# Nanobody replacements against a transcriptional regulator

A glutamate projects from a helix of the target, a transcriptional regulator, beside a patch of nonpolar side chains. In the starting nanobody, two arginines of the CDR3 loop pair with it. Nothing here is measured in an experiment: both structures and binding effects are computational predictions.

Target sequence: MILLVQYVATIIQVRHYKKYVDKIVSHYKGKEGYFLYSGMNRRKFSSGAMAMIVVNKDYVIEDCYILKGISVFSKFKKYEKYIGHHVAKILDDHHEFTENAAGKKRQIPSLLAALSMAAENAIVSISKKKLSI

Starting nanobody: DVQLVESGGGVVQPGGSLRLSCVASGYIFSVYWVGWYRQAPGKEREKVAHIVVDGYTNYADSAKGRFTISRDESKNTVYLQMNSLRPEDTAAYYCRARDLEKREDYWGQGTLVTVSS

The two are predicted to dock like this:
Amino acid sequence: MILLVQYVATIIQVRHYKKYVDKIVSHYKGKEGYFLYSGMNRRKFSSGAMAMIVVNKDYVIEDCYILKGISVFSKFKKYEKYIGHHVAKILDDHHEFTENAAGKKRQIPSLLAALSMAAENAIVSISKKKLSI
Amino acid sequence: DVQLVESGGGVVQPGGSLRLSCVASGYIFSVYWVGWYRQAPGKEREKVAHIVVDGYTNYADSAKGRFTISRDESKNTVYLQMNSLRPEDTAAYYCRARDLEKREDYWGQGTLVTVSS
């Protein structure tokens, strides 16, 4: 029973993610110089997070969406904090948190971990695109 | 694997300048986030500045206006130009590089900066 519920919940989460990605992609259809990146941090008992960012060629975040608590009832919402900033701002906050938590048993917030993954993916991907030209 | 070697530390009078260098072996900065950190005796290590592959820089409040981070990709080197040095800048300075693709961190062994009369 528990294993079946987890399996069904996973399928619902994947479909919700895909539907939301399709929604974002359709909004940027026909536009050039925008890239979508995502990150995820899974934790026990649906305490994880997912993040998606739309980044332009200058590494600036045009849009950001988050999902806190990965459950069947969780929905993506727009996240204003980083919009208009360079993607490295997310990494600045990540490094600042880890420096302040040194020697203390505090986990990085799952949302910040998910956003950081997305930001790192963006930097690597965009830098490689510029080199290939 | 990746090794970072800091240099340029020393003893300088208040108001003086130093230029720190971080030379990397075994990697290319094209996918790396690189930063300078410092640790004074009895204090926690703190970020001073960092630079990203596209030239984006960020500075701690204590460094703004006095320190400049830059890089030279042809020499696999990142610099920290420190001007208007104060006694409270006395610390061991460390270079940190993060491979953003592999999500791995590398630290140098540090270089000592002493600001005193």
């Amino acid at each position: 029973m528990i294993l079946l519920v987890q399996y069904v919940a996973t399928i619902i989460q994947v479909r919700h993610y895909k539907k939301y990605v399709d929604k974002i992609v359709s909004h940027y259809k026909g536009k050039e110089g925008y890239f979508l990146y995502s990150g995820m941090n899974r934790r026990k008992f649906s305490s994880g997070a997912m993040a998606m960012i739309v980044v332009n060629k200058d590494y600036v975040i045009e849009d950001c969406y988050i999902l806190k608590g990965i459950s069947v009832f969780s929905k993506f919402k727009k996240y204003e904090k980083y919009i208009g900033h360079h993607v490295a701002k997310i990494l600045d906050d990540h490094h600042e948190f880890t420096e302040n938590a040194a020697g203390k048993k505090r986990q990085i917030p799952s949302l910040l971990a998910a956003l950081s993954m997305a930001a790192e993916n963006a930097i690597v991907s965009i830098s490689k695109k510029k080199l290939s030209i | 694997d990746v090794q970072l070697v800091e240099s340029g530390g020393g003893v300088v009078q208040p108001g003086g300048s130093l230029r720190l260098s971080c030379v990397a072996s075994g990697y290319i900065f094209s996918v790396y986030w690189v930063g300078w950190y410092r640790q004074a005796p009895g204090k926690e290590r703190e970020k001073v500045a960092h630079i990203v592959v596209d030239g984006y820089t960020n500075y701690a409040d204590s460094a703004k206006g006095r320190f400049t981070i830059s890089r030279d990709e042809s020499k696999n080197t990142v610099y920290l130009q420190m001007n208007s040095l104060r006694p409270e800048d006395t610390a061991a300075y460390y270079c940190r590089a993060r491979d953003l693709e592999k999500r791995e961190d590398y630290w140098g062994q540090g270089t000592l900066v002493t600001v005193s009369s």

Residues are numbered sequentially along each chain, making that glutamate target E120. Target residues are always labelled as such, and all others belong to the binder. Each trial alters the working design, the best so far, and replacements carry forward only where stated.

Trial 1. The replacement is D to I at position 54, in CDR2, where the aspartate touches target Y59 and hydrogen-bonds to target H86. One would expect this variant to bind more weakly than the starting design. Isoleucine touches both residues and target I123 too, but cannot make the hydrogen bond, suggesting that a polar group suits this spot.

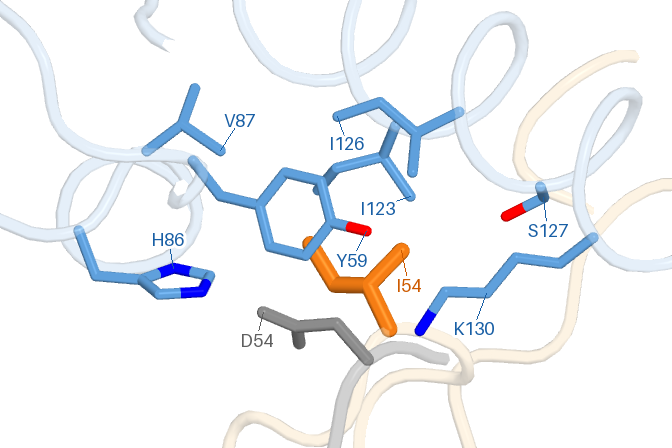
D to I at position 54, with the old side chain gray, the new one orange, and target residues including Y59, H86 and I123 blue. Each close-up shows one of several predicted models, with close polar atoms joined by dashes; the text counts only contacts that most of the models share.

Trial 2. G to D at position 55 accompanies R to S at position 98. G55 has no lasting contact, while R98 forms a salt bridge with target E120. The variant is predicted to be a stronger binder and becomes the working design. Neither new residue holds a contact, but V53 now rests against target Y59 and I123, and D54 loses its hydrogen bond. Repacking may explain the gain, which cannot be assigned to either replacement alone.

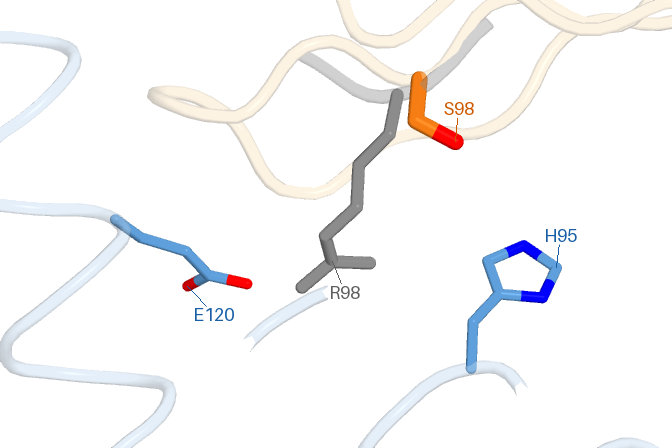
R to S at position 98, with target H95 and E120.

Trial 3. Y to F at position 32 removes a hydroxyl from a CDR1 residue that stays clear of the target. The modelled sequence binds about as tightly, and the working design stands. Phenylalanine also stays clear, so the hydroxyl probably matters little in this pose.

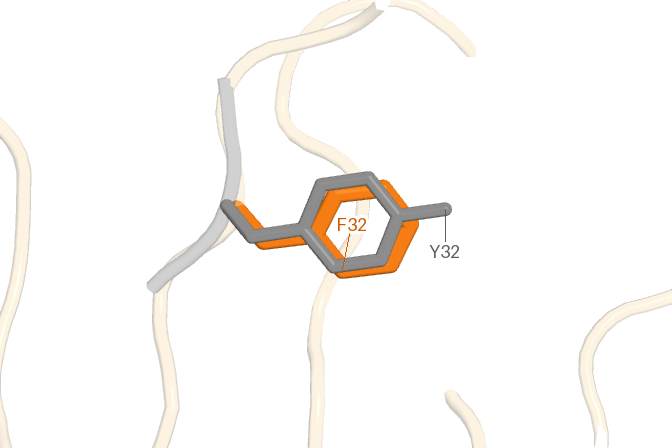
Y to F at position 32, with no target residue near enough to draw.

Trial 4. Y to N at position 56 removes a ring that lies against target H86, A88 and D92 and hydrogen-bonds to the last. In predicted binding, the variant is much like the working design, which stays. Asparagine reaches only target H86. Gains elsewhere may compensate: Y32 meets target I123 and V124, and R45 pairs with target E99.

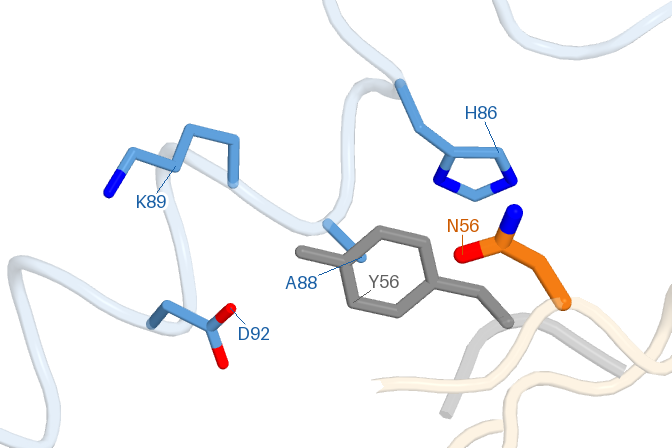
Y to N at position 56, with target H86, A88 and D92.

Trial 5. This trial combines V to D at position 52, Y to I at 56, N to P at 58 and E to L at 101. V52 and N58, flanking Y56, graze target A88 and D92 respectively, while E101 touches target V124 and pairs with target K128. Computed affinity decreases sharply. No reliable pose emerges, so contacts cannot explain the loss, although a new charge near nonpolar surface and a backbone-constraining proline are plausible causes.

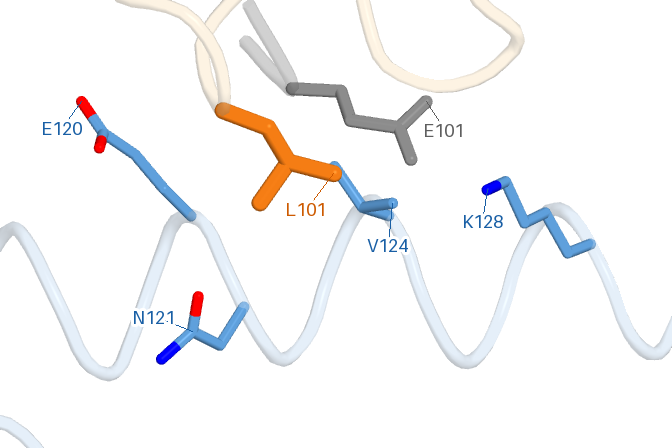
E to L at position 101, overlaid on the earlier design's pose, with target V124 and K128.

Trial 6. The replacements are F to L at position 29, D to S at 54, R to S at 96 and L to A at 100. F29 holds no contact, D54 touches target Y59, R96 grazes target H95 and E99, and L100 rests on target L91 and I123. One would expect far weaker binding. The pose shifts: L29 meets target L131, S54 meets target H86, S96 is disengaged and A100 only brushes the surface. Y56 also loses its hydrogen bond. Lost leucine bulk may contribute, but its effect is not isolated.

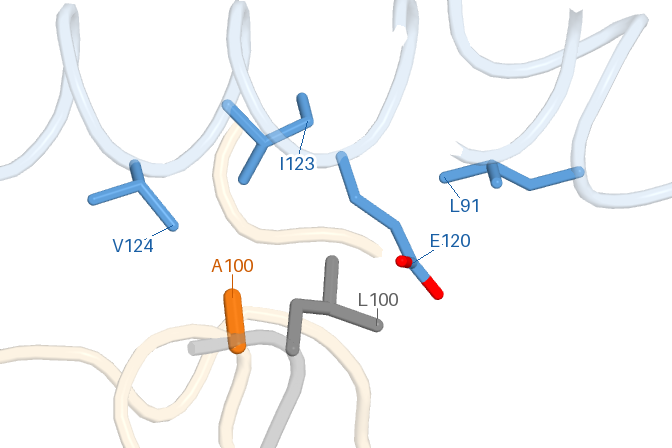
L to A at position 100, with target L91, E120, I123 and V124.

Trial 7. S to I at position 30 comes with V to G at 31, Y to F at 32 and N to K at 58. S30 and Y32 lack steady contacts, V31 skims target I123, V124 and S127, and N58 skims target D92. The variant is a stronger binder in the prediction, and all four replacements carry forward. I30 lies against target S127 and L131, while K58 touches target D92 and forms a salt bridge with target E96. Contacts at 31 and 32 are unchanged, so added nonpolar packing and complementary charge are the likelier explanations.

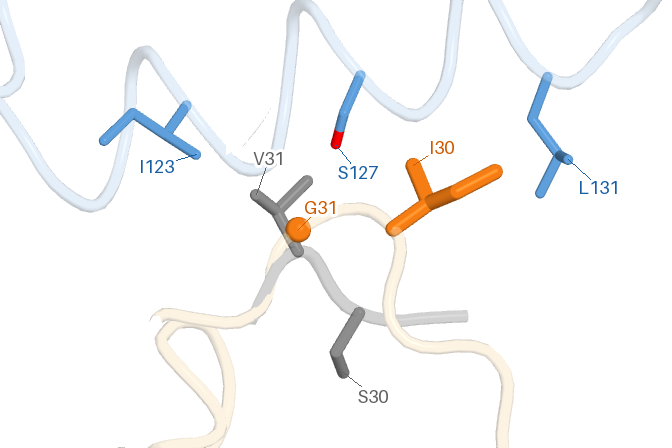
S to I at position 30 and V to G at 31, with the earlier binder overlaid on the variant's pose beside target I123, S127 and L131.

Trial 8. L to I at position 100 reshapes a side chain that now sits against target E120 and I123. The sequence is predicted to bind much more loosely. Isoleucine keeps both neighbours, while R103 loses a hydrogen bond to target N121. These contacts hardly explain so large a drop; branching nearer the backbone may strain the loop.

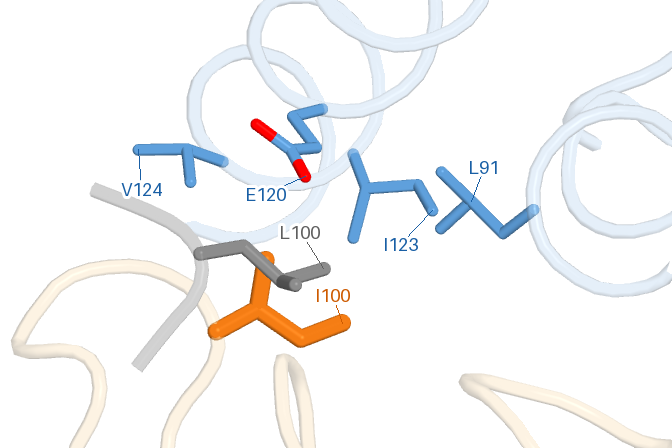
L to I at position 100, with target L91, E120 and I123.

Trial 9. R to G at position 96, removing light contact with target H95 and E99, is tried together with L to I at position 100. This variant is also a far weaker predicted binder than the working design. G96 holds no contact, I100 keeps the leucine's neighbours, and hydrogen bonds from Y37 to target E99 and from R103 to target N121 disappear. Isoleucine alone is costly, so the glycine's share is unclear.

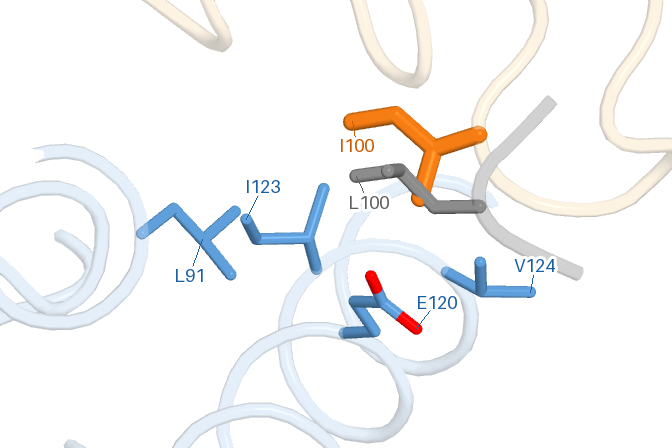
L to I at position 100 in the paired variant, with target E120, I123 and V124.

Trial 10. Y to F at position 56 removes the hydroxyl from the tyrosine that hydrogen-bonds to target D92. Predicted affinity decreases. The ring keeps its packing but loses the bond. Since asparagine loses it too without a penalty, the trouble may be a wholly nonpolar ring beside a carboxylate, with no compensating contacts elsewhere.

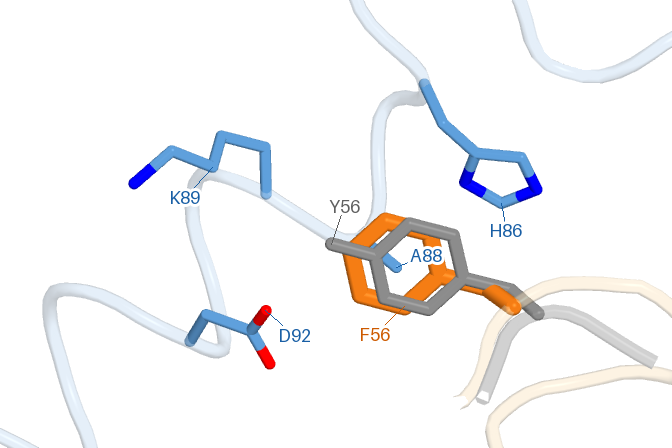
Y to F at position 56, with target H86, A88 and D92.

Trial 11. W to Y at position 33 alters the ring resting on target H95. One would expect this variant to bind more weakly. Tyrosine only grazes target D92 and H95, so the broader tryptophan probably covers the histidine better.

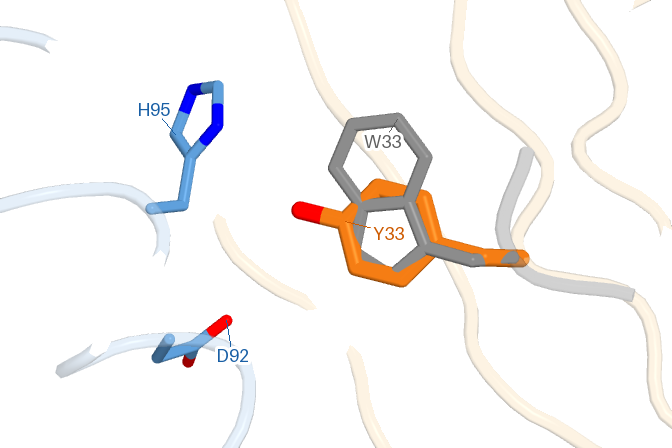
W to Y at position 33, with target D92 and H95.

Trial 12. R to E at position 103 reverses the charge of a residue that pairs with target E120 and hydrogen-bonds to target N121. The variant is computed to be a stronger binder and becomes the working design. E103 has no lasting contact, but the pose shifts: F29 meets target I123, F32 meets target E120 and I123, and L100 settles among target L91, H94, H95, S116 and E120. Releasing the arginine's tether plausibly permits this better packing.

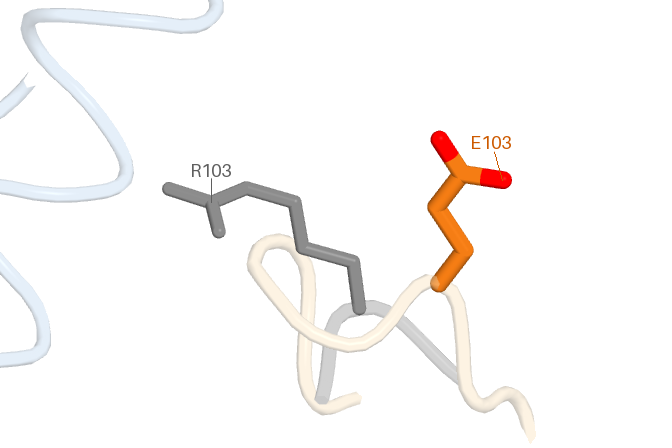
R to E at position 103, with the earlier binder overlaid on the variant's pose and no target residue near enough to draw.

Trial 13. F to Y at position 29 joins F to T at 32, W to Y at 33 and L to F at 100. These alter the packing just described, along with W33's contact with target L91 and H95. The modelled sequence binds more loosely. Y29 and Y33 add hydrogen bonds to target S127 and D92 respectively, and F100 keeps the leucine's contacts, but T32 reaches only target I123. The new bonds apparently do not repay the lost aromatic surface, though no single replacement can be blamed.

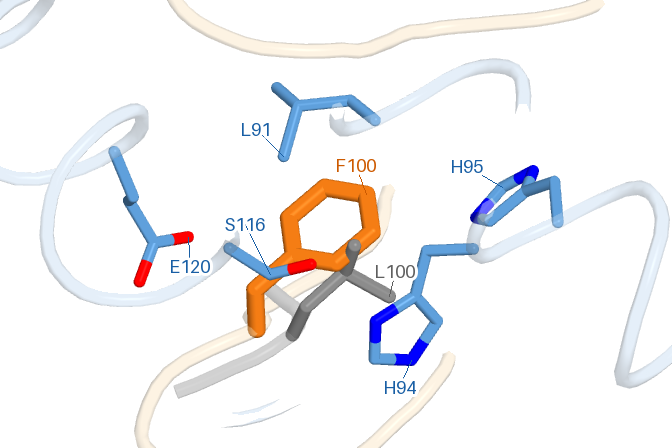
L to F at position 100, with target L91, H94, H95, S116 and E120.

Trial 14. The replacements are F to Y at position 32, D to G at 55, K to N at 58 and S to R at 98, all restoring starting residues. F32 covers target E120, I123 and V124, D55 now hydrogen-bonds to target H86, and K58 and S98 make only glancing contacts. The variant is a far weaker predicted binder. With no dependable pose, the cause remains unresolved.

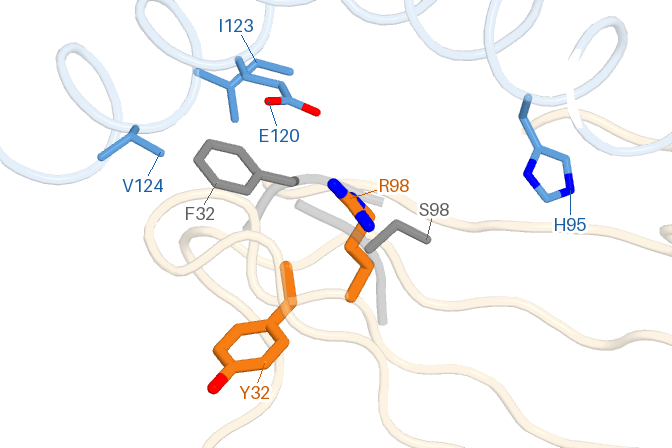
F to Y at position 32 and S to R at 98, with target H95, E120, I123 and V124.

Trial 15. I to S at position 30 accompanies S to R at position 98. I30 has no steady contact in the current pose, and S98 brushes target H95 and E120. Predicted affinity falls steeply. S30 grazes target S127 and L131, and R98 finds no partner. The pose shifts, with F29 and F32 leaving target I123 and L100 returning to it. Arginine may be too bulky for the working design's pose, although it is not tested alone.

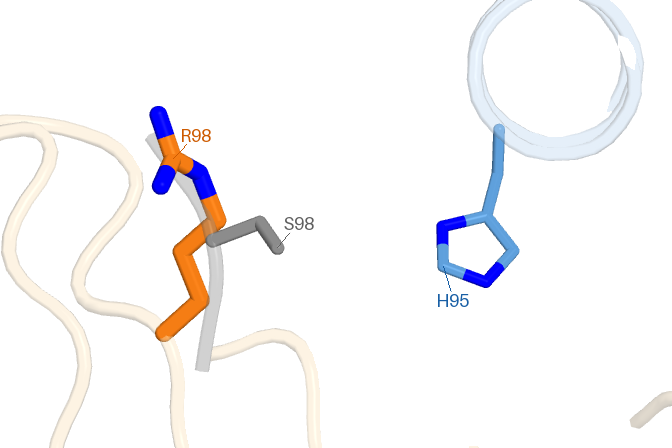
S to R at position 98, with target H95.

Trial 16. L to G at position 100 comes with E to T at position 101. L100 fills the hollow around target H94 and H95, while E101 touches target M117 and sits near the like-charged target E120. One would expect far weaker binding. T101 removes the charge conflict and adds a hydrogen bond to target E120, but G100 makes only a backbone hydrogen bond to target H94. Emptying the hollow probably outweighs any gain.

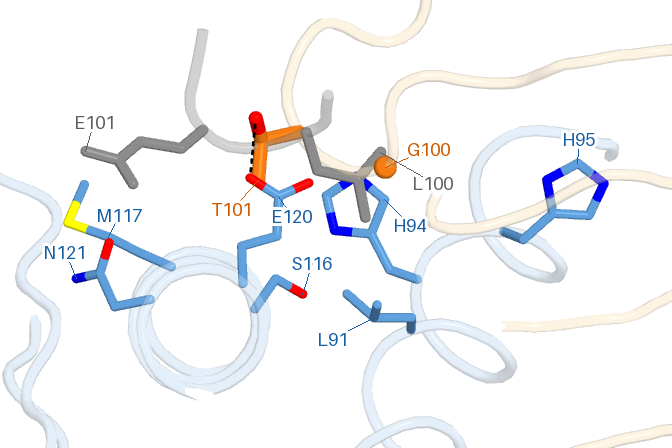
L to G at position 100 and E to T at 101, with target H94, H95, M117 and E120.

The best design comes from trial 12 and is predicted to bind far better than the start, with a confidently modelled interface. It carries I30, G31, F32, D55, K58, S98 and E103.

Final nanobody: DVQLVESGGGVVQPGGSLRLSCVASGYIFIGFWVGWYRQAPGKEREKVAHIVVDDYTKYADSAKGRFTISRDESKNTVYLQMNSLRPEDTAAYYCRASDLEKEEDYWGQGTLVTVSS

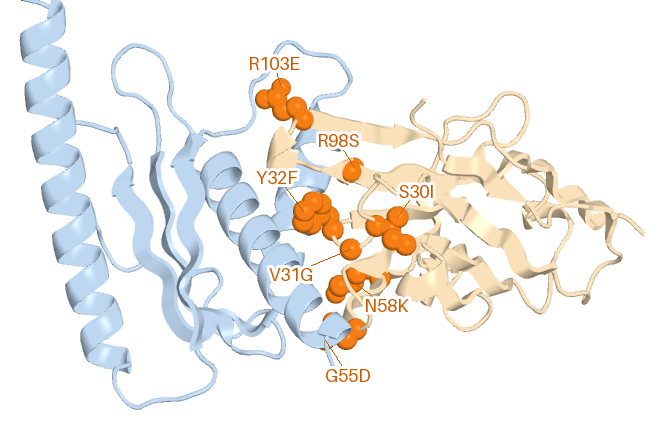
The whole final complex, with the target pale blue, the binder pale orange and side chains that differ from the start as orange spheres.

The predictions favor nonpolar packing across this target's helices: leucine at 100 among target L91, H94 and H95, phenylalanines at 29 and 32 over target I123 and V124, and tryptophan at 33 on target H95. Polar partners surround this core, with H50 and Y56 bonding to target D92, D55 to target H86, and Y37 and R96 to target E99.

They also favor glutamate over arginine at 103 and, on evidence from combined replacements, a small serine at 98, even though this gives up both starting salt bridges to target E120. They disfavor isoleucine at 54 or 100, phenylalanine at 56, tyrosine at 33 and probably very small residues at 100.